# A minibinder against a tick hexosyltransferase

The target was a hexosyltransferase, or possibly one domain of it, from the tick Amblyomma americanum. The site comprised a helix running through Phe105, Met109 and Arg110, a strand from His121 to Met125, a second helix bearing Thr139 and Phe143, and the neighboring loops.

Target sequence: MVERSSEPRLTSRGGWAVIERCRHPLSVLLLVYTAPAGSSRRAVFRDTLMEEVAAQRFNWTAVFFTGRRPAESNVDVWLDQEVDTTGDLVLFPFEDTFAVMSIKFVAAMRWAAENCPVVQHVVKMDDDVLIQPFQVQFTLSRFCACPW

Starting binder, 93 residues: SGDLIIKVEDGKVTVIENDNEEFKVEIEEVDGDTKLTITDPDGDKISFIVLPDNTVKIFDDDDDDDEFEFSLNYIIIRINDDFKLFIFRFFYR

In silico complex, binder last:
Amino acid sequence: MVERSSEPRLTSRGGWAVIERCRHPLSVLLLVYTAPAGSSRRAVFRDTLMEEVAAQRFNWTAVFFTGRRPAESNVDVWLDQEVDTTGDLVLFPFEDTFAVMSIKFVAAMRWAAENCPVVQHVVKMDDDVLIQPFQVQFTLSRFCACPW
Amino acid sequence: SGDLIIKVEDGKVTVIENDNEEFKVEIEEVDGDTKLTITDPDGDKISFIVLPDNTVKIFDDDDDDDEFEFSLNYIIIRINDDFKLFIFRFFYR
Repeated sequence: MVERSSEPRLTSRGGWAVIERCRHPLSVLLLVYTAPAGSSRRAVFRDTLMEEVAAQRFNWTAVFFTGRRPAESNVDVWLDQEVDTTGDLVLFPFEDTFAVMSIKFVAAMRWAAENCPVVQHVVKMDDDVLIQPFQVQFTLSRFCACPW
Repeated sequence: SGDLIIKVEDGKVTVIENDNEEFKVEIEEVDGDTKLTITDPDGDKISFIVLPDNTVKIFDDDDDDDEFEFSLNYIIIRINDDFKLFIFRFFYR
């Protein structure tokens, strides 16, 4: 049992659908940083990178992590709707500003540790990055005698 | 472009590849544990405390007690013209 020495109440929204993505053992969790208003980048990421991952039949999943933009209420409304429909977005209760980047990292890593217990590697990346999944998979194979 | 590869083994932190000089890596001992700090070119820092059993605590620069534990074997930072990747070998305890 993991002992929790501090207990910040970082209640995230993403529900059961996001946790379901980590229910199976995974070789890679893509921990993807995104901005509240970044729905177009998220859509491109899903339609390009994750389609290539699927074509390569890699055992990977991606989860997006963002805070809120309460000063722009239409963004928050669209964000809540996206959380409910895509099943791959974790929404933290704090305002997403540049000043909270380290808090965002810690919150996202904690979420992964608590909800994705059978993940071999976590790859943190931004949502506008083009990577080649085969090259990442090859790099990981050099450092791990894992089933994947 | 270039890789920064940091290995964590038996509670020790070793930089085994550093082809990118834009990141600063600081390794210091704190009460028998190892503190690893990675600073990017903009001055942003992420710090890890590595315990003898490879358990790792993460915290930010403001010294808050908001931390959690996981096991870590590698950090690979791969940088090209357009992106940075942070890769963690990760076990939940």

All structures and effects on binding described here came from computational prediction, and none was measured. Every swap was made in the binder, and each variant was compared with the baseline, the best design up to that point.

## The paired strands

The first variant put histidine in place of Ile5, methionine in place of Phe86 and tyrosine in place of Arg89. Its predicted bond with the target was about as strong as the baseline's, and it was not kept. His5 still rested on the target's Phe143. In the binder's last strand, Met86 gave up packing against the target's Lys124 but retained their backbone hydrogen bond. Tyr89 stayed against the target's His121 and Cys144, losing Cys146 and a hydrogen bond to Gln120.

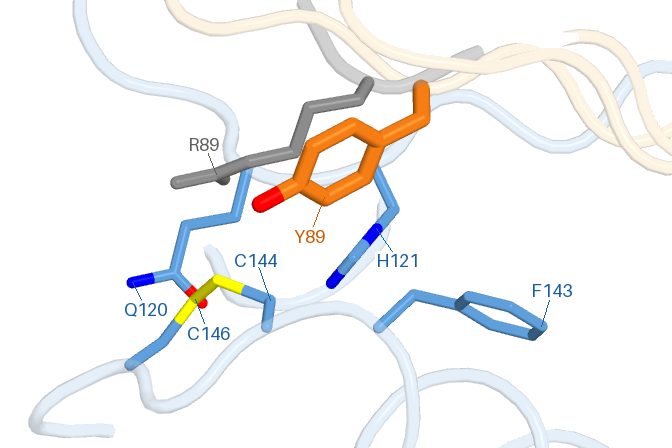
Tyrosine in place of Arg89 near the target's His121 and Cys144, with the old side chain gray, the new one orange and target residues blue. Each close-up shows one of several predicted models, with close polar atoms joined by dashes; some don't hold up in repeat predictions, and the text doesn't count them.

Next came valine in place of Ile76 and isoleucine in place of Phe90. The model suggested little effect on recognition, and the baseline stood. Val76 still reached the target's Phe143. Just past the last strand, Ile90 lost the target's Met109 and Ala113 but kept Val122 and the backbone bond to Gln120, so the ring's longer reach appeared dispensable.

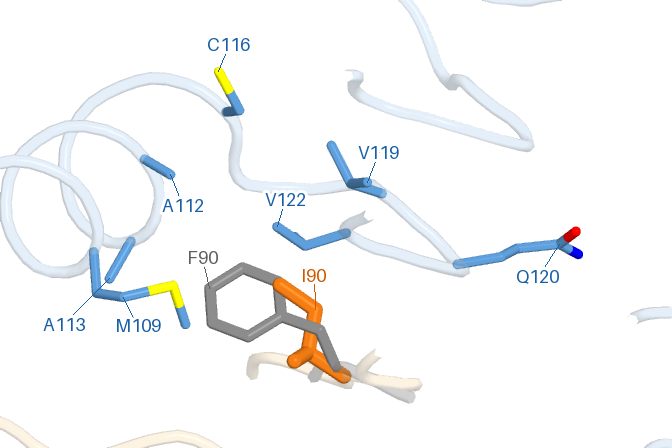
Isoleucine in place of Phe90, with the target's Met109, Ala113, Gln120 and Val122.

With glutamate in place of Asp82, tyrosine in place of Phe86 and proline in place of Phe88, the binder was expected to fall far short of the baseline. No reliable bound arrangement emerged. Asp82 had made no lasting contact, whereas Phe86 and Phe88 had paired with the backbone of the target's Lys124 and Val122. Proline lacks an amide hydrogen and fits poorly within a sheet, making it the likeliest cause, though it was not tested alone.

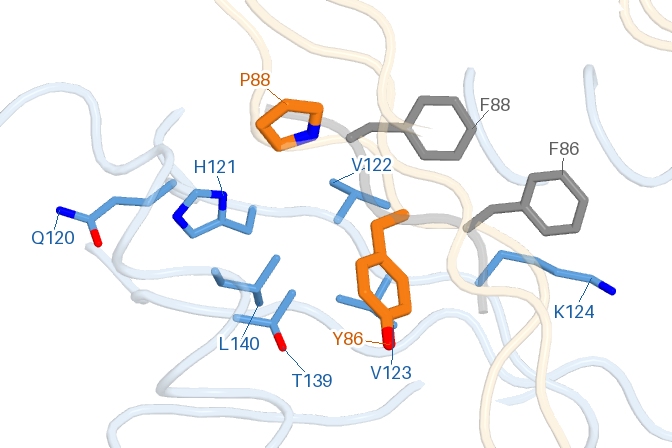
Tyrosine in place of Phe86 and proline in place of Phe88, beside the target's Val122 to Lys124.

## The helix face around Met109

The variant with leucine in place of Phe68 and lysine in place of Phe88 looked like a far worse binder in the prediction, which could not place it with confidence. The two rings had covered the target's helix, Phe68 at Val106, Met109, Arg110 and Ala113, and Phe88 at Phe105. Bringing a charged lysine into this largely nonpolar region was plausibly the greater cost.

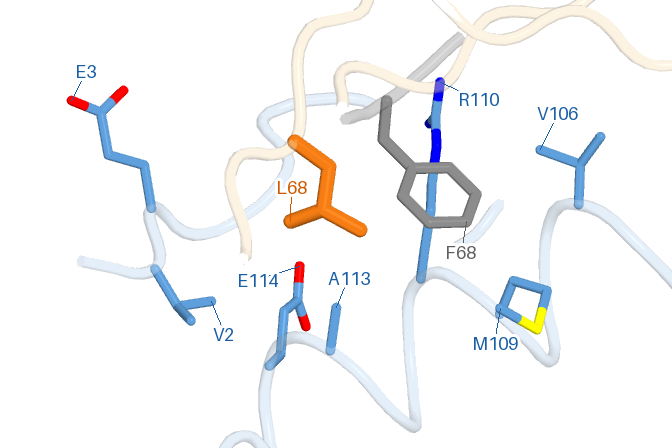
Leucine in place of Phe68, with the target's Val106, Met109, Arg110 and Ala113.

As a result of methionine in place of Ile58, predicted affinity was gained, and this variant became the baseline. From its strand, isoleucine had touched only the target's Phe105, while methionine also reached Val106 and Met109. A longer, unbranched side chain presumably followed the hydrophobic face of the helix more closely.

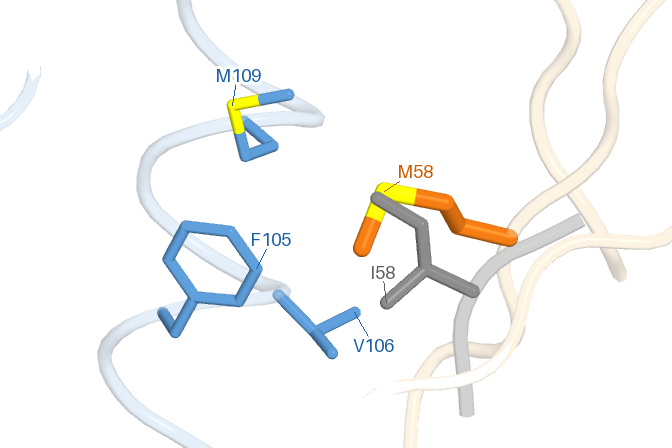
Methionine in place of Ile58, with the target's Phe105, Val106 and Met109.

Leucine in place of Glu67 was a probable impairment and was set aside. Both side chains merely grazed the target's Arg110 from a binder loop, so direct contacts explained little. Removing a negative charge near arginine may have mattered. Elsewhere, the binder's Tyr74 left the target's Phe143, although a few other contacts formed.

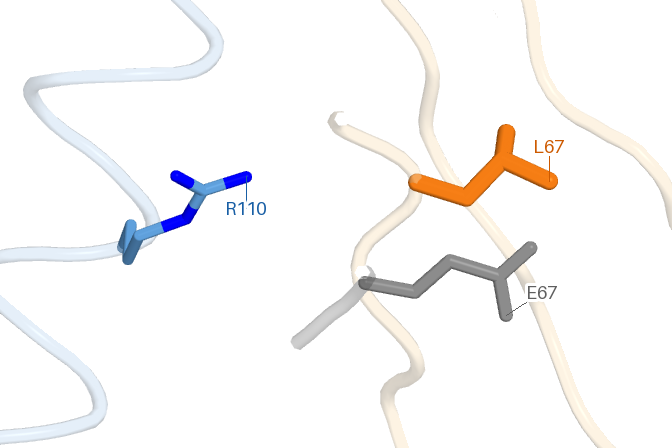
Leucine in place of Glu67, near the target's Arg110.

When leucine in place of Phe68 was paired with histidine in place of Phe86, the modelled bond was weaker than the baseline's. Leu68 held the target's Met109 and Arg110 but lost Val106 and Ala113. His86 preserved both packing and backbone bonding with the target's Lys124. Either reduced coverage of the helix or the more polar ring at 86 could have been responsible.

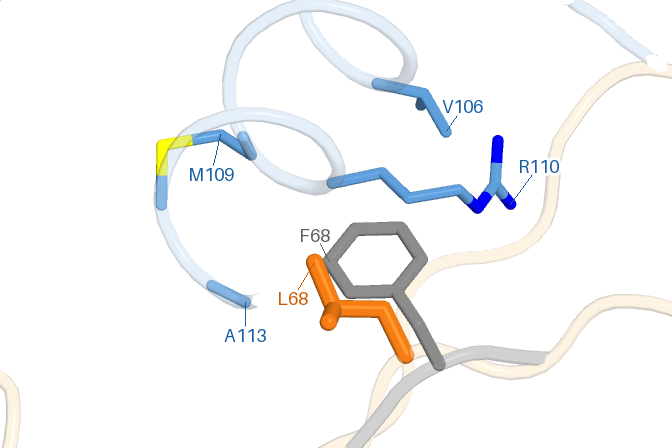
Leucine in place of Phe68, beside the target's helix from Val106 to Ala113.

The model suggested that tryptophan in place of Phe68, on its own, severely hindered recognition. It found no dependable docking for this variant. Phenylalanine had already lain against the target's Val106, Met109, Arg110 and Ala113, and the larger indole probably could not fit there.

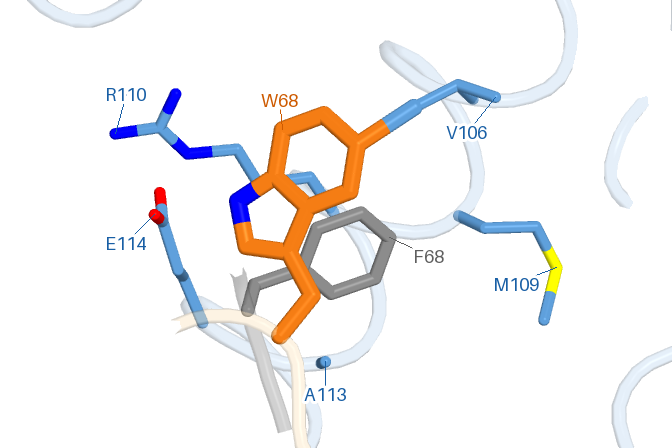
Tryptophan in place of Phe68, with the target's Val106, Met109, Arg110 and Ala113.

## The rim and the ends of the strands

With asparagine in place of Asp63, glutamate in place of Asp66 and tyrosine in place of Phe83, the binder was predicted to outbind the baseline, and all three swaps were carried forward. The loop changes added only light touches: Asn63 brushed the target's Ile103, and Glu66 extended beyond Arg110 to Arg9 and Val106. Tyr83, like phenylalanine, lay on the target's Val129 and Ile131. The binder's Phe70, Leu85 and Ile87 also gained hydrophobic contacts, suggesting a closer overall fit that no single swap could claim.

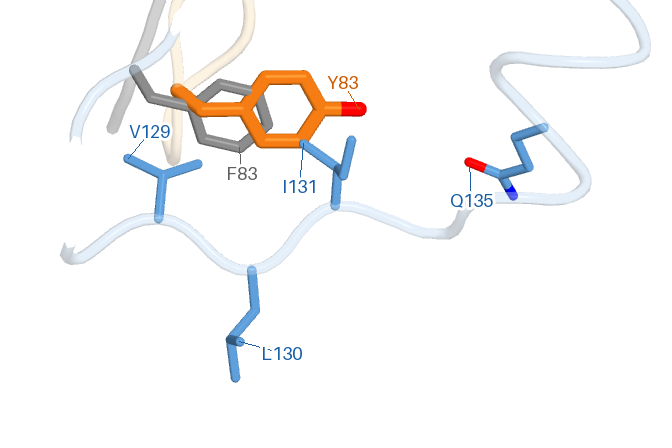
Tyrosine in place of Phe83, with the target's Val129 and Ile131.

The variant with lysine in place of Arg78 and tyrosine in place of Phe90 looked, by computation, like a worse binder. Lys78 still lay against the target's Thr139, without arginine's hydrogen bond. Tyr90 kept the target's Met109, Val122 and Gln120 but lost Val119. Its hydroxyl may have suited these nonpolar surroundings poorly, though the two effects were not separated.

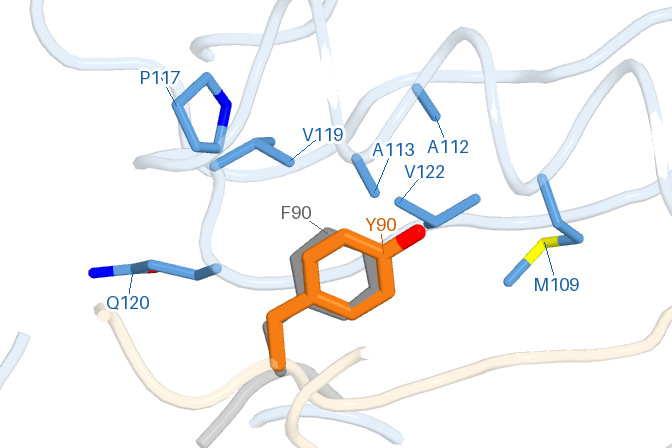
Tyrosine in place of Phe90, with the target's Met109, Val119 and Val122.

With valine in place of Ile5 and serine in place of Arg89, predicted affinity rose, giving a new baseline. Val5, in the first strand, maintained contact with the target's Phe143. Arg89 had by then only leaned on the target's His121, whereas serine hydrogen-bonded to it, and the binder's Phe90 now reached that histidine too. A short polar side chain may have let the strands settle together, although valine could also have contributed.

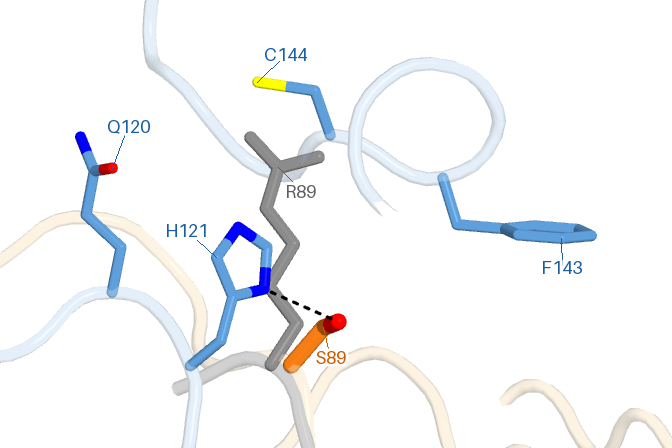
Serine in place of Arg89, beside the target's His121.

Tyrosine in place of Asp3, together with valine in place of Phe91, was a probable impairment, and a large one. Asp3 had skimmed the target's Arg142; tyrosine skimmed it and Thr139 but offered no complementary charge. Neither residue at 91 made steady contact. The damage may have been indirect, since the binder's Phe70, Arg78 and Phe86 lost packing on the target's Met109, Thr139 and Phe105, respectively.

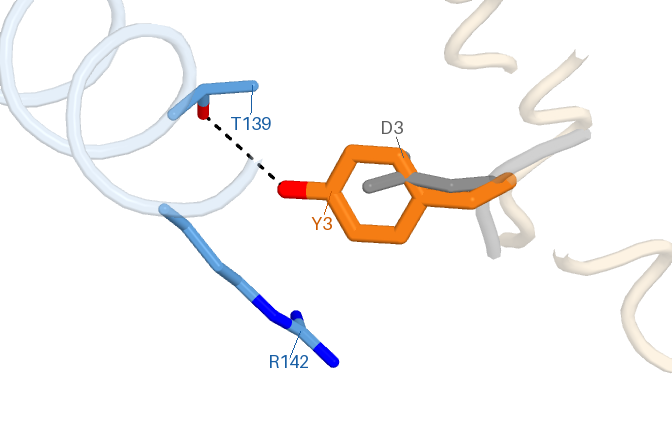
Tyrosine in place of Asp3, near the target's Thr139 and Arg142.

## Along the helix from Ser102 toward the strand

In the variant with phenylalanine in place of Asp60 and glutamate in place of Phe68, the computed bond was far weaker than the baseline's. Phe60 traded a loop hydrogen bond to the target's Ser102 for packing across Met101, Ser102, Phe105 and Val106. Glu68 formed a salt bridge with the target's Arg110 but abandoned Val106, Met109 and Ala113. The new contacts apparently could not compensate for a charge beside this hydrophobic surface, or for added bulk at 60.

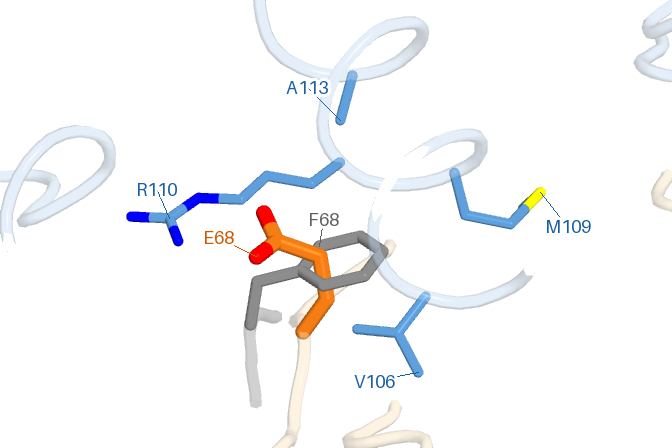
Glutamate in place of Phe68, with the target's Met109 and Arg110.

The model suggested that asparagine in place of Asp60 left recognition essentially unchanged, and aspartate was retained. The amide still hydrogen-bonded to the target's Ser102, though it no longer packed there, implying that the negative charge was not essential.

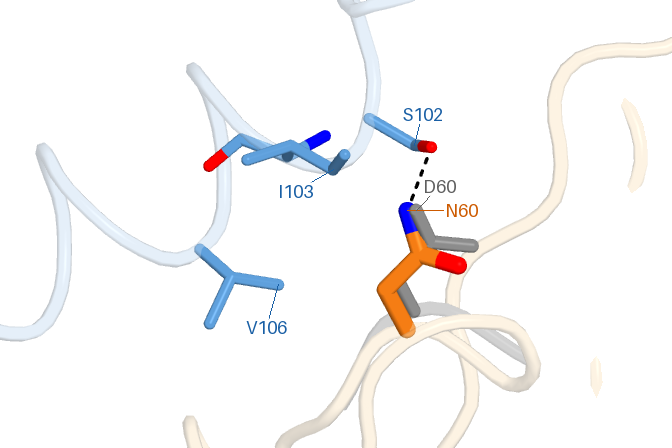
Asparagine in place of Asp60, beside the target's Ser102.

With valine in place of Phe68 and histidine in place of Arg78, the binder was expected to outbind the baseline, and both swaps were adopted. Local contacts did not explain this: Val68 kept only the target's Met109 and Arg110, and His78 packed on Thr139 without a hydrogen bond. Elsewhere, the binder's Asp3 gained a salt bridge to the target's Arg142, Lys45 replaced Asp60 in hydrogen bonding to Ser102, and Phe88 packed on Val122. The binder may have seated itself differently. Leucine had shed the same contacts at 68 in a poorer variant, so smaller size alone was no explanation.

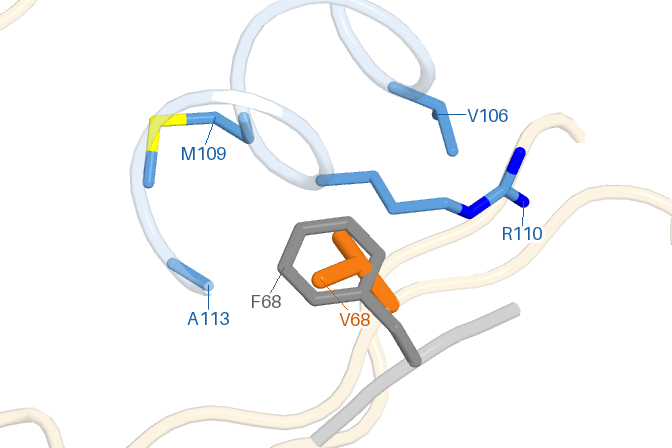
Valine in place of Phe68, with the target's Met109 and Arg110.

The variant with asparagine in place of Phe70, asparagine in place of Ser89 and tryptophan in place of Phe90 looked like a far worse binder in the model. Asn70 lost the target's Met109 and only brushed Ala113. Asn89 hydrogen-bonded to the backbone of the target's Gln120 instead of to His121, while Trp90 reached Met109 but lost its backbone bond to Gln120. Lost hydrophobic cover and disturbed strand pairing were both plausible causes.

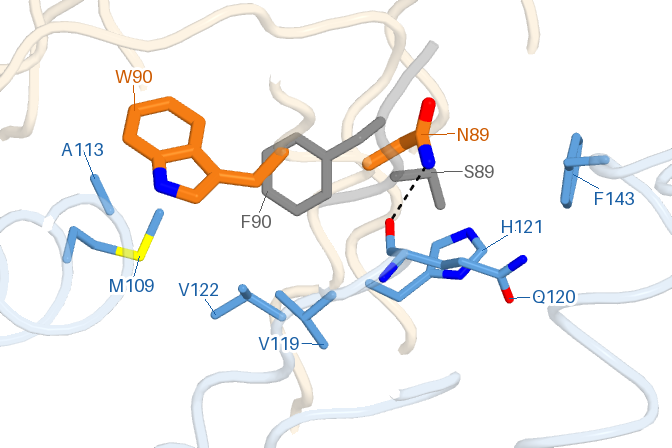
Tryptophan in place of Phe90 and asparagine in place of Ser89, with the target's Met109, Gln120 and His121.

## The interface as a whole

The best design was the one that introduced Val68 and His78, while retaining Val5, Met58, Asn63, Glu66, Tyr83 and Ser89. It was predicted to bind far better than the starting design, with a confidently modelled interface.

Final binder: SGDLVIKVEDGKVTVIENDNEEFKVEIEEVDGDTKLTITDPDGDKISFIVLPDNTVKMFDDDNDDEEVEFSLNYIIIHINDDYKLFIFSFFYR

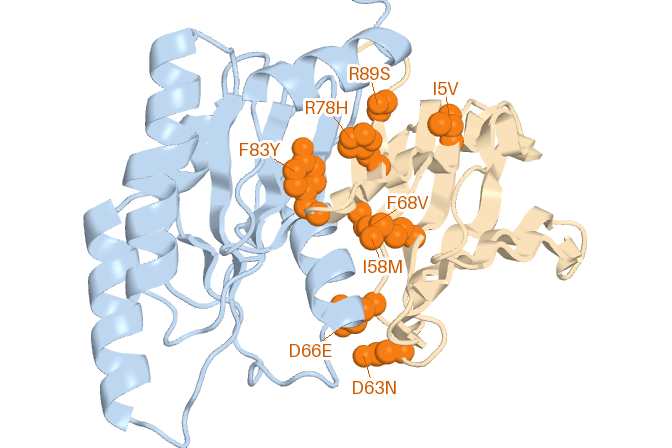
The final complex, with the target pale blue, the binder pale orange and side chains that differ from the start as orange spheres.

The predictions favored a binder whose residues 86, 88 and 90 paired through the backbone with the target's Lys124, Val122 and Gln120, with a small hydrogen-bonding side chain at 89 facing His121. The target's Phe105, Val106 and Met109 called for hydrophobic cover: flexible methionine at 58, phenylalanine at 70 and 88, and a nonpolar residue no larger than phenylalanine at 68. The binder's Val5, Tyr74 and Ile76 covered the target's Phe143, while Tyr83, Leu85 and Ile87 covered the patch formed by Val123, Val129, Ile131 and Leu140. At the rim, the favored design set acidic residues at 3 and 17 against the target's Arg142, and at 66 and 67 near Arg110.

The clearest things to avoid, each tested alone, were tryptophan at 68 and leucine at 67. Proline or lysine at 88, glutamate at 68, a polar residue at 70 and rings larger than phenylalanine at 90 were also disfavored, though only in combination with other swaps.